# Sequence variation in a minibinder against an anti-sigma factor antagonist

The target is an anti-sigma factor antagonist from Cyanobacteriota.

Target sequence: MDLGVHVIEPSGILDGTQTAAFRQQVDVALEKDAKVLLIDLKDITFVDSSGLGVLVACLKNARTAGCKMYVCSINDQIRMLFELTSMDRVFEIFEDRAAFEAAVLK

Starting binder sequence: SPKLSKKEIELLLLIAFGAKYAKAFDDETFDTQAEAYKERLNNIENPPEIVKELLQEFVESKGNPKKQEKAYKKIMKLLKEQQ

Folding the sequences together gives this model.
Amino acid sequence: MDLGVHVIEPSGILDGTQTAAFRQQVDVALEKDAKVLLIDLKDITFVDSSGLGVLVACLKNARTAGCKMYVCSINDQIRMLFELTSMDRVFEIFEDRAAFEAAVLK
Amino acid sequence: SPKLSKKEIELLLLIAFGAKYAKAFDDETFDTQAEAYKERLNNIENPPEIVKELLQEFVESKGNPKKQEKAYKKIMKLLKEQQ
């Protein structure tokens, strides 16, 4: 039983129209005293710069709350965006949820 | 304005991204991005002074949204002049 671990699985496109809804999901997890937060992007097909900005804002909020935030299952478009912006240095990224569980929850 | 190389243009676009979203950065993220941009600058042979100046303005904008917006606007103006 791991009551401090939360997983958020957004879907579709993470852009300026979805930033408020996504931030709210993270805020709820942090209000519930999450110690580990996984953002599983397996159902996201595209992220623009606004979507990347909200991910960074959520990372800041998680750090402030003492929560470790991780990302997994990014597609090639998202990987390219992270590499182009050097955000691959900022986020801890796993290939998929199974890799996250093996490395972080064992 | 000087004619910028592809690497210099790419670096300026990256710094512009950082300046545009710096309000979302905590100190750790800001410092990580600033270091990444400095590393890229160090890999450019004889970069124009304006590129070095714009990176320094970004670095000095830490914690200051007004300076971050100013840095963003200066970078975008220079990039438009390259077209």

All structures and effects on binding described here come from computational prediction, not from experiment.

## Step 1: L14G + A24P + E28R

The combination L14G + A24P + E28R ranks far worse than the starting design, which remains the parent sequence. In the binder's first helix, L14 and A24 rest against target T85 and A57, respectively, while E28 in the second helix forms a salt bridge with target R63. The variant cannot be placed reliably on the target. Glycine and proline both tend to destabilize helices, but no single change can be blamed.

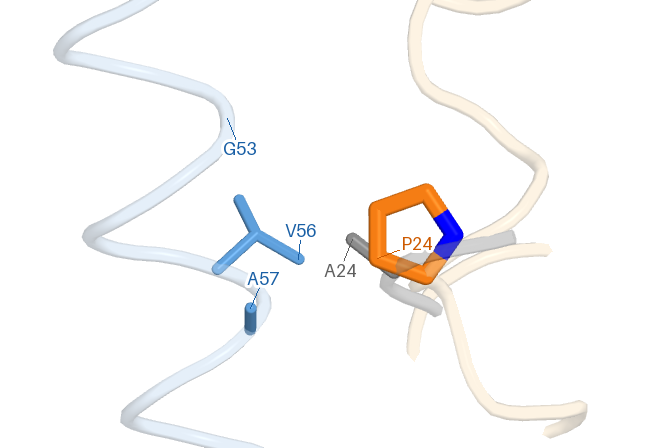
A24P beside target G53, V56 and A57, with the old side chain in gray, the new one in orange and target residues in blue. In every panel, a dashed line is a polar contact in that particular model; the text goes by what most predictions agree on, which may be fewer bonds.

## Step 2: F25P

F25P is expected to reduce affinity sharply and is not kept. From the loop between the binder's first two helices, F25 reaches the hydrophobic target residues V56 and M87. Proline removes the aromatic ring and constrains the backbone, either of which could explain why no dependable complex is predicted.

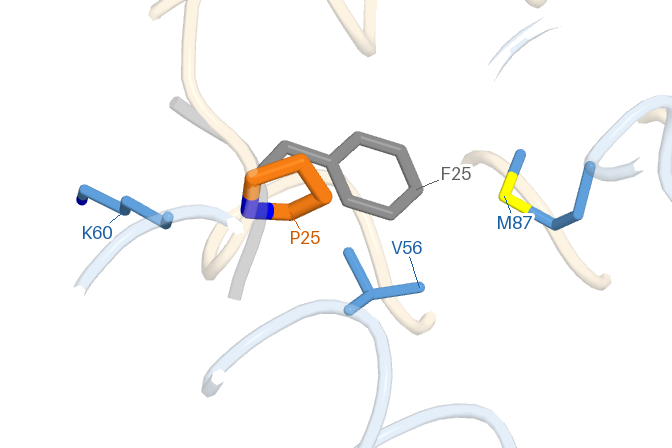
F25P with target V56, K60 and M87.

## Step 3: F17W + F25D + R40I

With F17W + F25D + R40I, the modelled interaction gets much weaker, so the parent sequence stands. Binder F17 ordinarily lies against target S49, L52, T85 and M87, and binder R40 hydrogen-bonds to target S86 and the backbone of E83. The variant's binding mode is uncertain. Crowding by tryptophan, a charge on the hydrophobic patch that F25 covered, and the loss of arginine's hydrogen bonds are all possible causes.

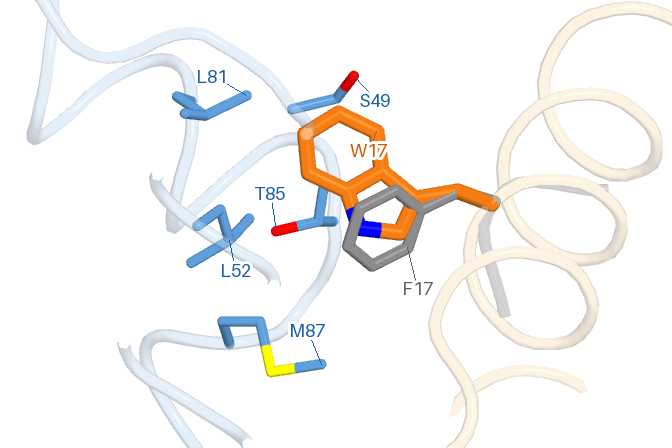
F17W, superimposed on the parent pose, among target S49, L52, L81, T85 and M87.

## Step 4: F17H

F17H underperforms badly in silico and is discarded. Histidine keeps an aromatic ring at this first-helix position, yet no convincing interface forms. Its smaller, more polar ring probably suits target L52 and M87 less well than phenylalanine does.

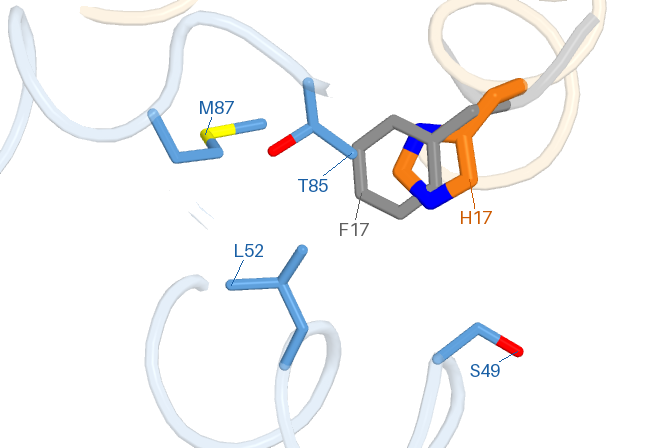
F17H facing target S49, L52, T85 and M87.

## Step 5: A24V + D26H + E39Q

Together, A24V + D26H + E39Q are expected to hurt binding greatly, and none is retained. In the parent sequence, loop residue D26 touches target K60 and pairs with target R63, while E39 in the second helix pairs with target R89. The variant removes both negative charges and adds bulk opposite target A57. Its position on the target is unresolved, and these effects cannot be separated.

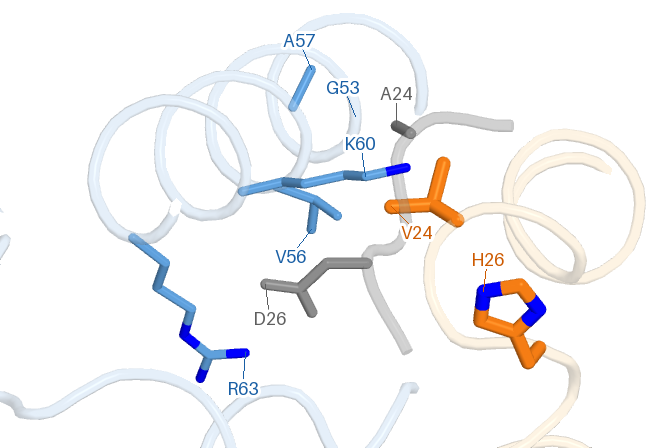
A24V + D26H near target G53, V56, A57, K60 and R63.

## Step 6: F17I

F17I ranks far worse and is set aside. Isoleucine is hydrophobic, but it yields no trustworthy arrangement against the target surface around L52 and M87. Hydrophobicity alone therefore seems insufficient, perhaps because a branched chain cannot reproduce the reach of a flat ring.

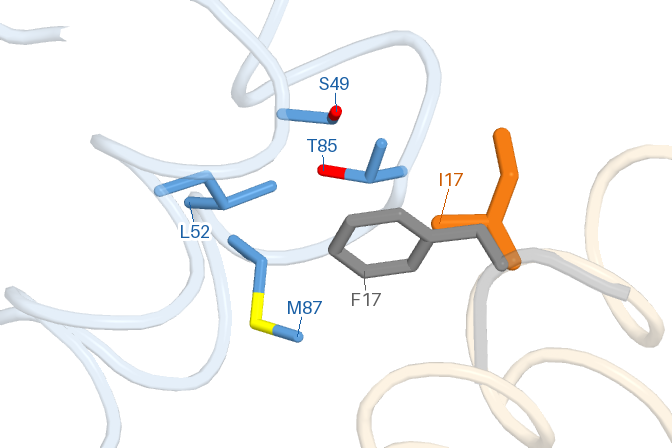
F17I alongside target S49, L52, T85 and M87.

## Step 7: F17T

A large loss of affinity is predicted for F17T, which is not adopted. The packing of binder F17 gives way to a poorly defined complex. Short and polar, threonine would probably leave much of the surface around target L52 and M87 uncovered.

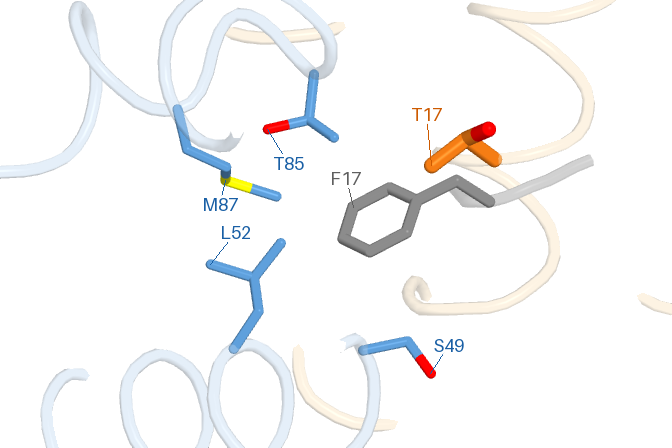
F17T with target S49, L52, T85 and M87.

## Step 8: T29V

T29V ranks about level with the parent sequence, which stays in place. In the second helix, T29 hydrogen-bonds to target R63 and touches target V90. The similarly sized valine keeps only the V90 contact, and binder E28 also stops packing against R63. The hydrogen bond thus appears dispensable.

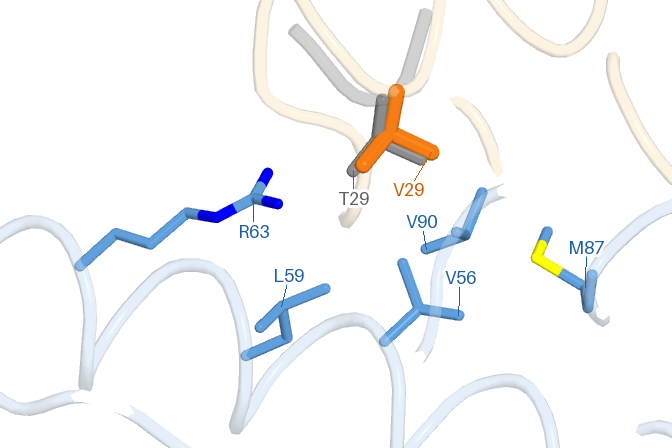
T29V amid target V56, L59, R63, M87 and V90.

## Step 9: R40V

The modelled interaction becomes far weaker with R40V, and the change is dropped. Arginine extends from the second helix to target S86 and the E83 backbone, whereas valine's short side chain cannot form hydrogen bonds. No reliable placement emerges, suggesting that these polar contacts help anchor the binder.

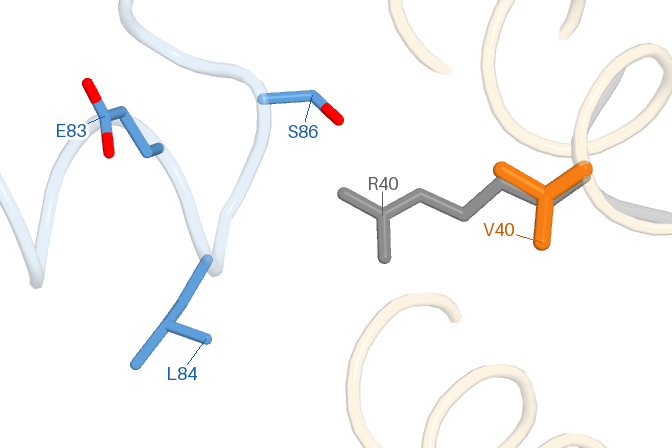
R40V, overlaid on the parent pose, near target E83, L84 and S86.

## Step 10: F17V

F17V underperforms by a wide margin in silico, leaving the parent sequence intact. Phenylalanine spans target S49, L52, T85 and M87, but the valine variant has no well-defined bound position. Taken with histidine, isoleucine and threonine, this suggests that the site needs a side chain that is at once large, flat and nonpolar.

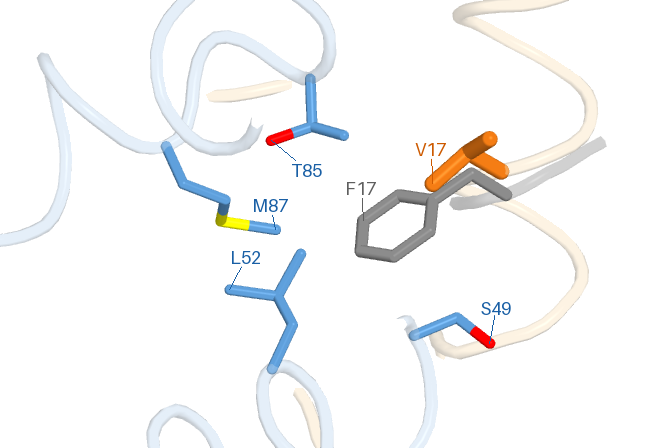
F17V opposite target S49, L52, T85 and M87.

## Step 11: E28R

E28R is expected to enhance affinity, and this variant becomes the parent sequence. Binder R28 still lies against target R63, but the former salt bridge is replaced by neighboring positive charges. That would normally be unfavorable, so the contacts do not explain the gain. The result does suggest that the loss in step 1 owed more to L14G, A24P or both.

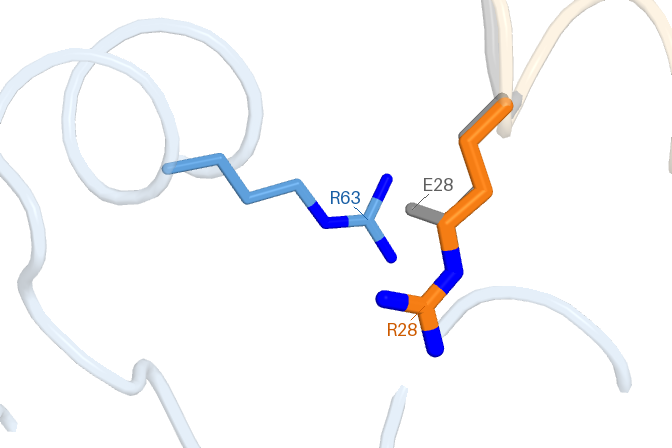
E28R next to target R63.

## Step 12: T32H + Q33F + R40Q

Against the new parent sequence, T32H + Q33F + R40Q ranks far worse and is not carried forward. All three changes lie in the second helix. Beforehand, T32 touches target R89 and V90, while Q33 contacts target S86 and M87 and hydrogen-bonds to the backbone of target T85. Afterwards, the complex is too uncertain to interpret. The rings may crowd the interface, and glutamine may be too short to replace the hydrogen bonds of binder R40.

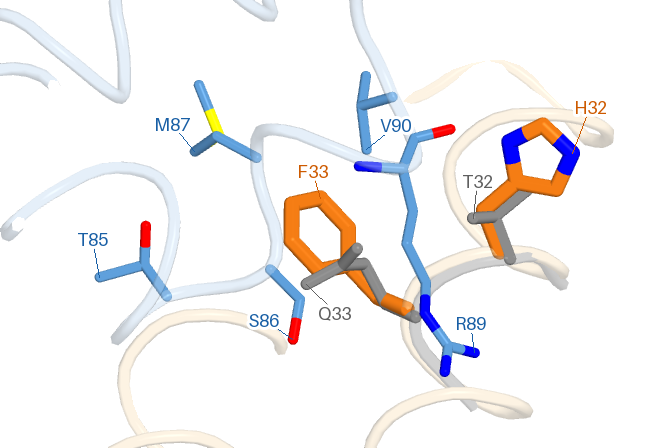
T32H + Q33F with target T85, S86, M87, R89 and V90.

## Step 13: L14A + R28E + Q33L

L14A + R28E + Q33L makes the modelled interaction much stronger and supplies the next parent sequence. Binder L33 gives up glutamine's hydrogen bond to the target T85 backbone, but keeps target S86 and M87 and also reaches V90. Binder A14 still touches T85, and the restored E28 recovers its salt bridge with target R63.

Elsewhere, binder E10 gains contact with target L84. The hydrogen bonds from binder Y21 to target S49 and from the binder K23 backbone to target K60 disappear, as does the contact of binder F25 with M87. A better hydrophobic match at position 33 is a plausible explanation, although no variant isolates Q33L or L14A.

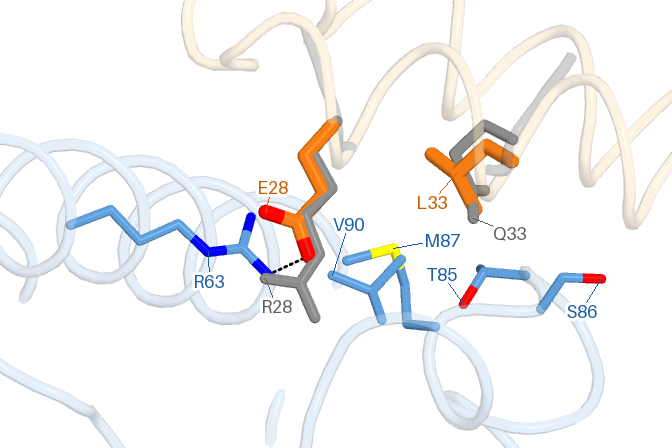
R28E + Q33L beside target R63, T85, S86, M87 and V90.

## Step 14: Y37W

Y37W leaves predicted affinity essentially unchanged and is not kept. In the second helix, tyrosine's packing against target S86 is exchanged for a hydrogen bond from tryptophan to the target T85 backbone. Binder F17 also gains contact with target G53. The gains and the loss may roughly cancel.

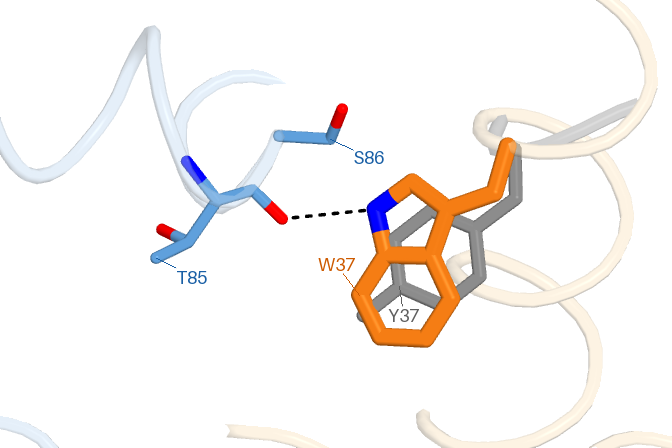
Y37W near target T85 and S86.

## Step 15: T29L

T29L is expected to hurt binding, so threonine stays. Leucine touches target L59, R63 and V90 but lacks the hydrogen bond to R63. Binder F17 and A24 gain contact with target V56, while binder F17 and Y21 lose target S49, and binder D26 loses target K60. Since valine lost the same hydrogen bond harmlessly in an earlier parent sequence, the likelier cause is that leucine's bulk shifts the binder.

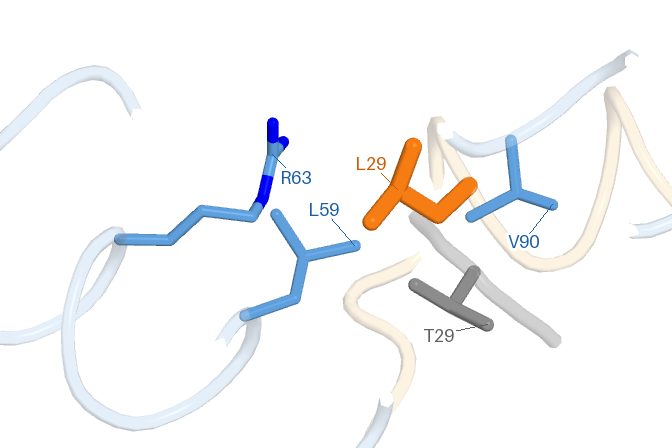
T29L with target L59, R63 and V90.

## Step 16: E28W

E28W performs much like the parent sequence in silico and does not replace it. Tryptophan rests on target V90 instead of pairing with target R63. That arginine also loses its hydrogen bond with binder T29 but gains packing from binder D26. As in step 11, a salt bridge from position 28 seems unnecessary.

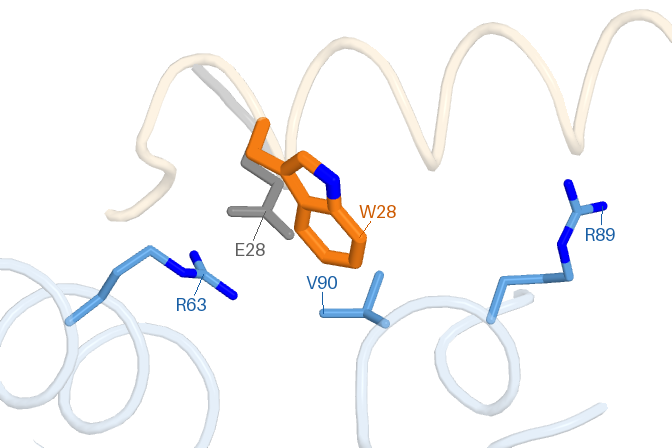
E28W among target R63, R89 and V90.

## Step 17: K38E

K38E is expected neither to help nor to hurt, and lysine is retained. Neither side chain makes persistent contact with the target from this second-helix position, which probably explains why the charge reversal is tolerated.

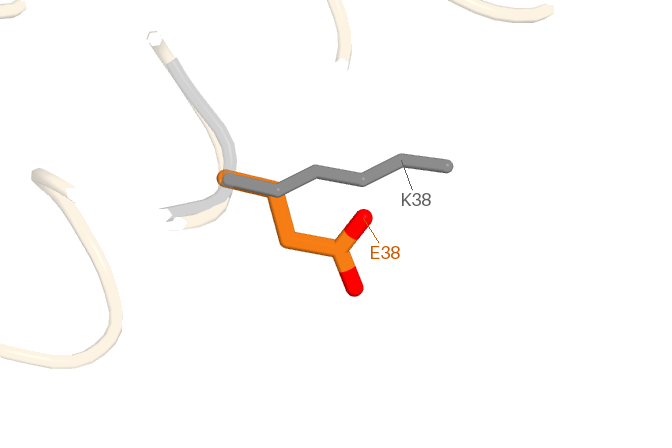
K38E, with no target residue near enough to be shown.

## Step 18: A36Q

With A36Q, the ranking stays about the same, and the parent sequence is again preserved. Glutamine keeps alanine's contact with target R89 from the second helix and adds target S86, while binder Y37 gains a hydrogen bond to the target T85 backbone. Loss of the salt bridge between binder E39 and target R89 may offset these additions.

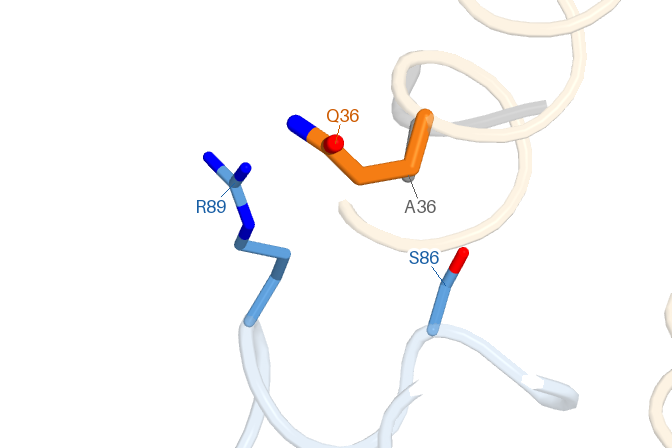
A36Q beside target S86 and R89.

## The final design and the target's preferences

The best design is the variant from step 13, which ranks far better than the start. Because position 28 returns to glutamate, its net changes are L14A + Q33L, and its interface is predicted with confidence.

Final binder sequence: SPKLSKKEIELLLAIAFGAKYAKAFDDETFDTLAEAYKERLNNIENPPEIVKELLQEFVESKGNPKKQEKAYKKIMKLLKEQQ

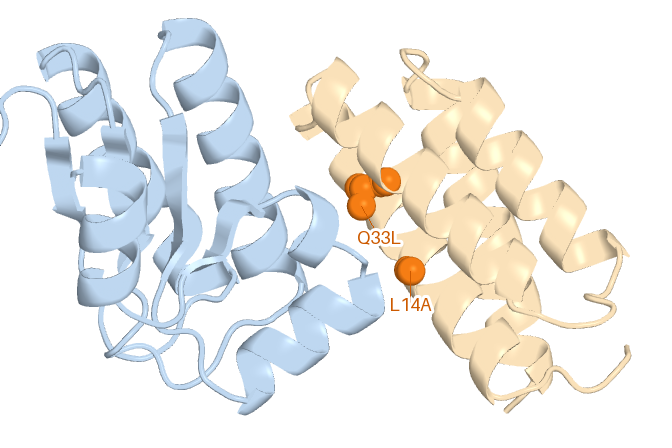
The final complex, with the target in pale blue, the binder in pale orange and the changed side chains, A14 and L33, as orange spheres.

The predictions favor a hydrophobic core in which binder F17 covers target L52 and M87, binder F25 meets target V56, and binder L33 reaches target M87 and V90. Phenylalanine at 17 has the firmest support, whereas leucine at 33 and alanine at 14 are supported only jointly. At the polar rim, the predictions favor arginine at 40, which in the final model hydrogen-bonds to target S86 and the L84 backbone. The acidic binder residues D26 and E39 complement target R63 and R89, although their individual importance is untested.

Binder position 29 appears to suit a compact side chain such as threonine or valine, while positions 28, 36, 37 and 38 tolerate the single changes tried. The predictions argue against smaller or more polar residues at 17, proline at 25, leucine at 29 and valine at 40. Less certainly, they also discourage helix-breaking residues at 14 and 24.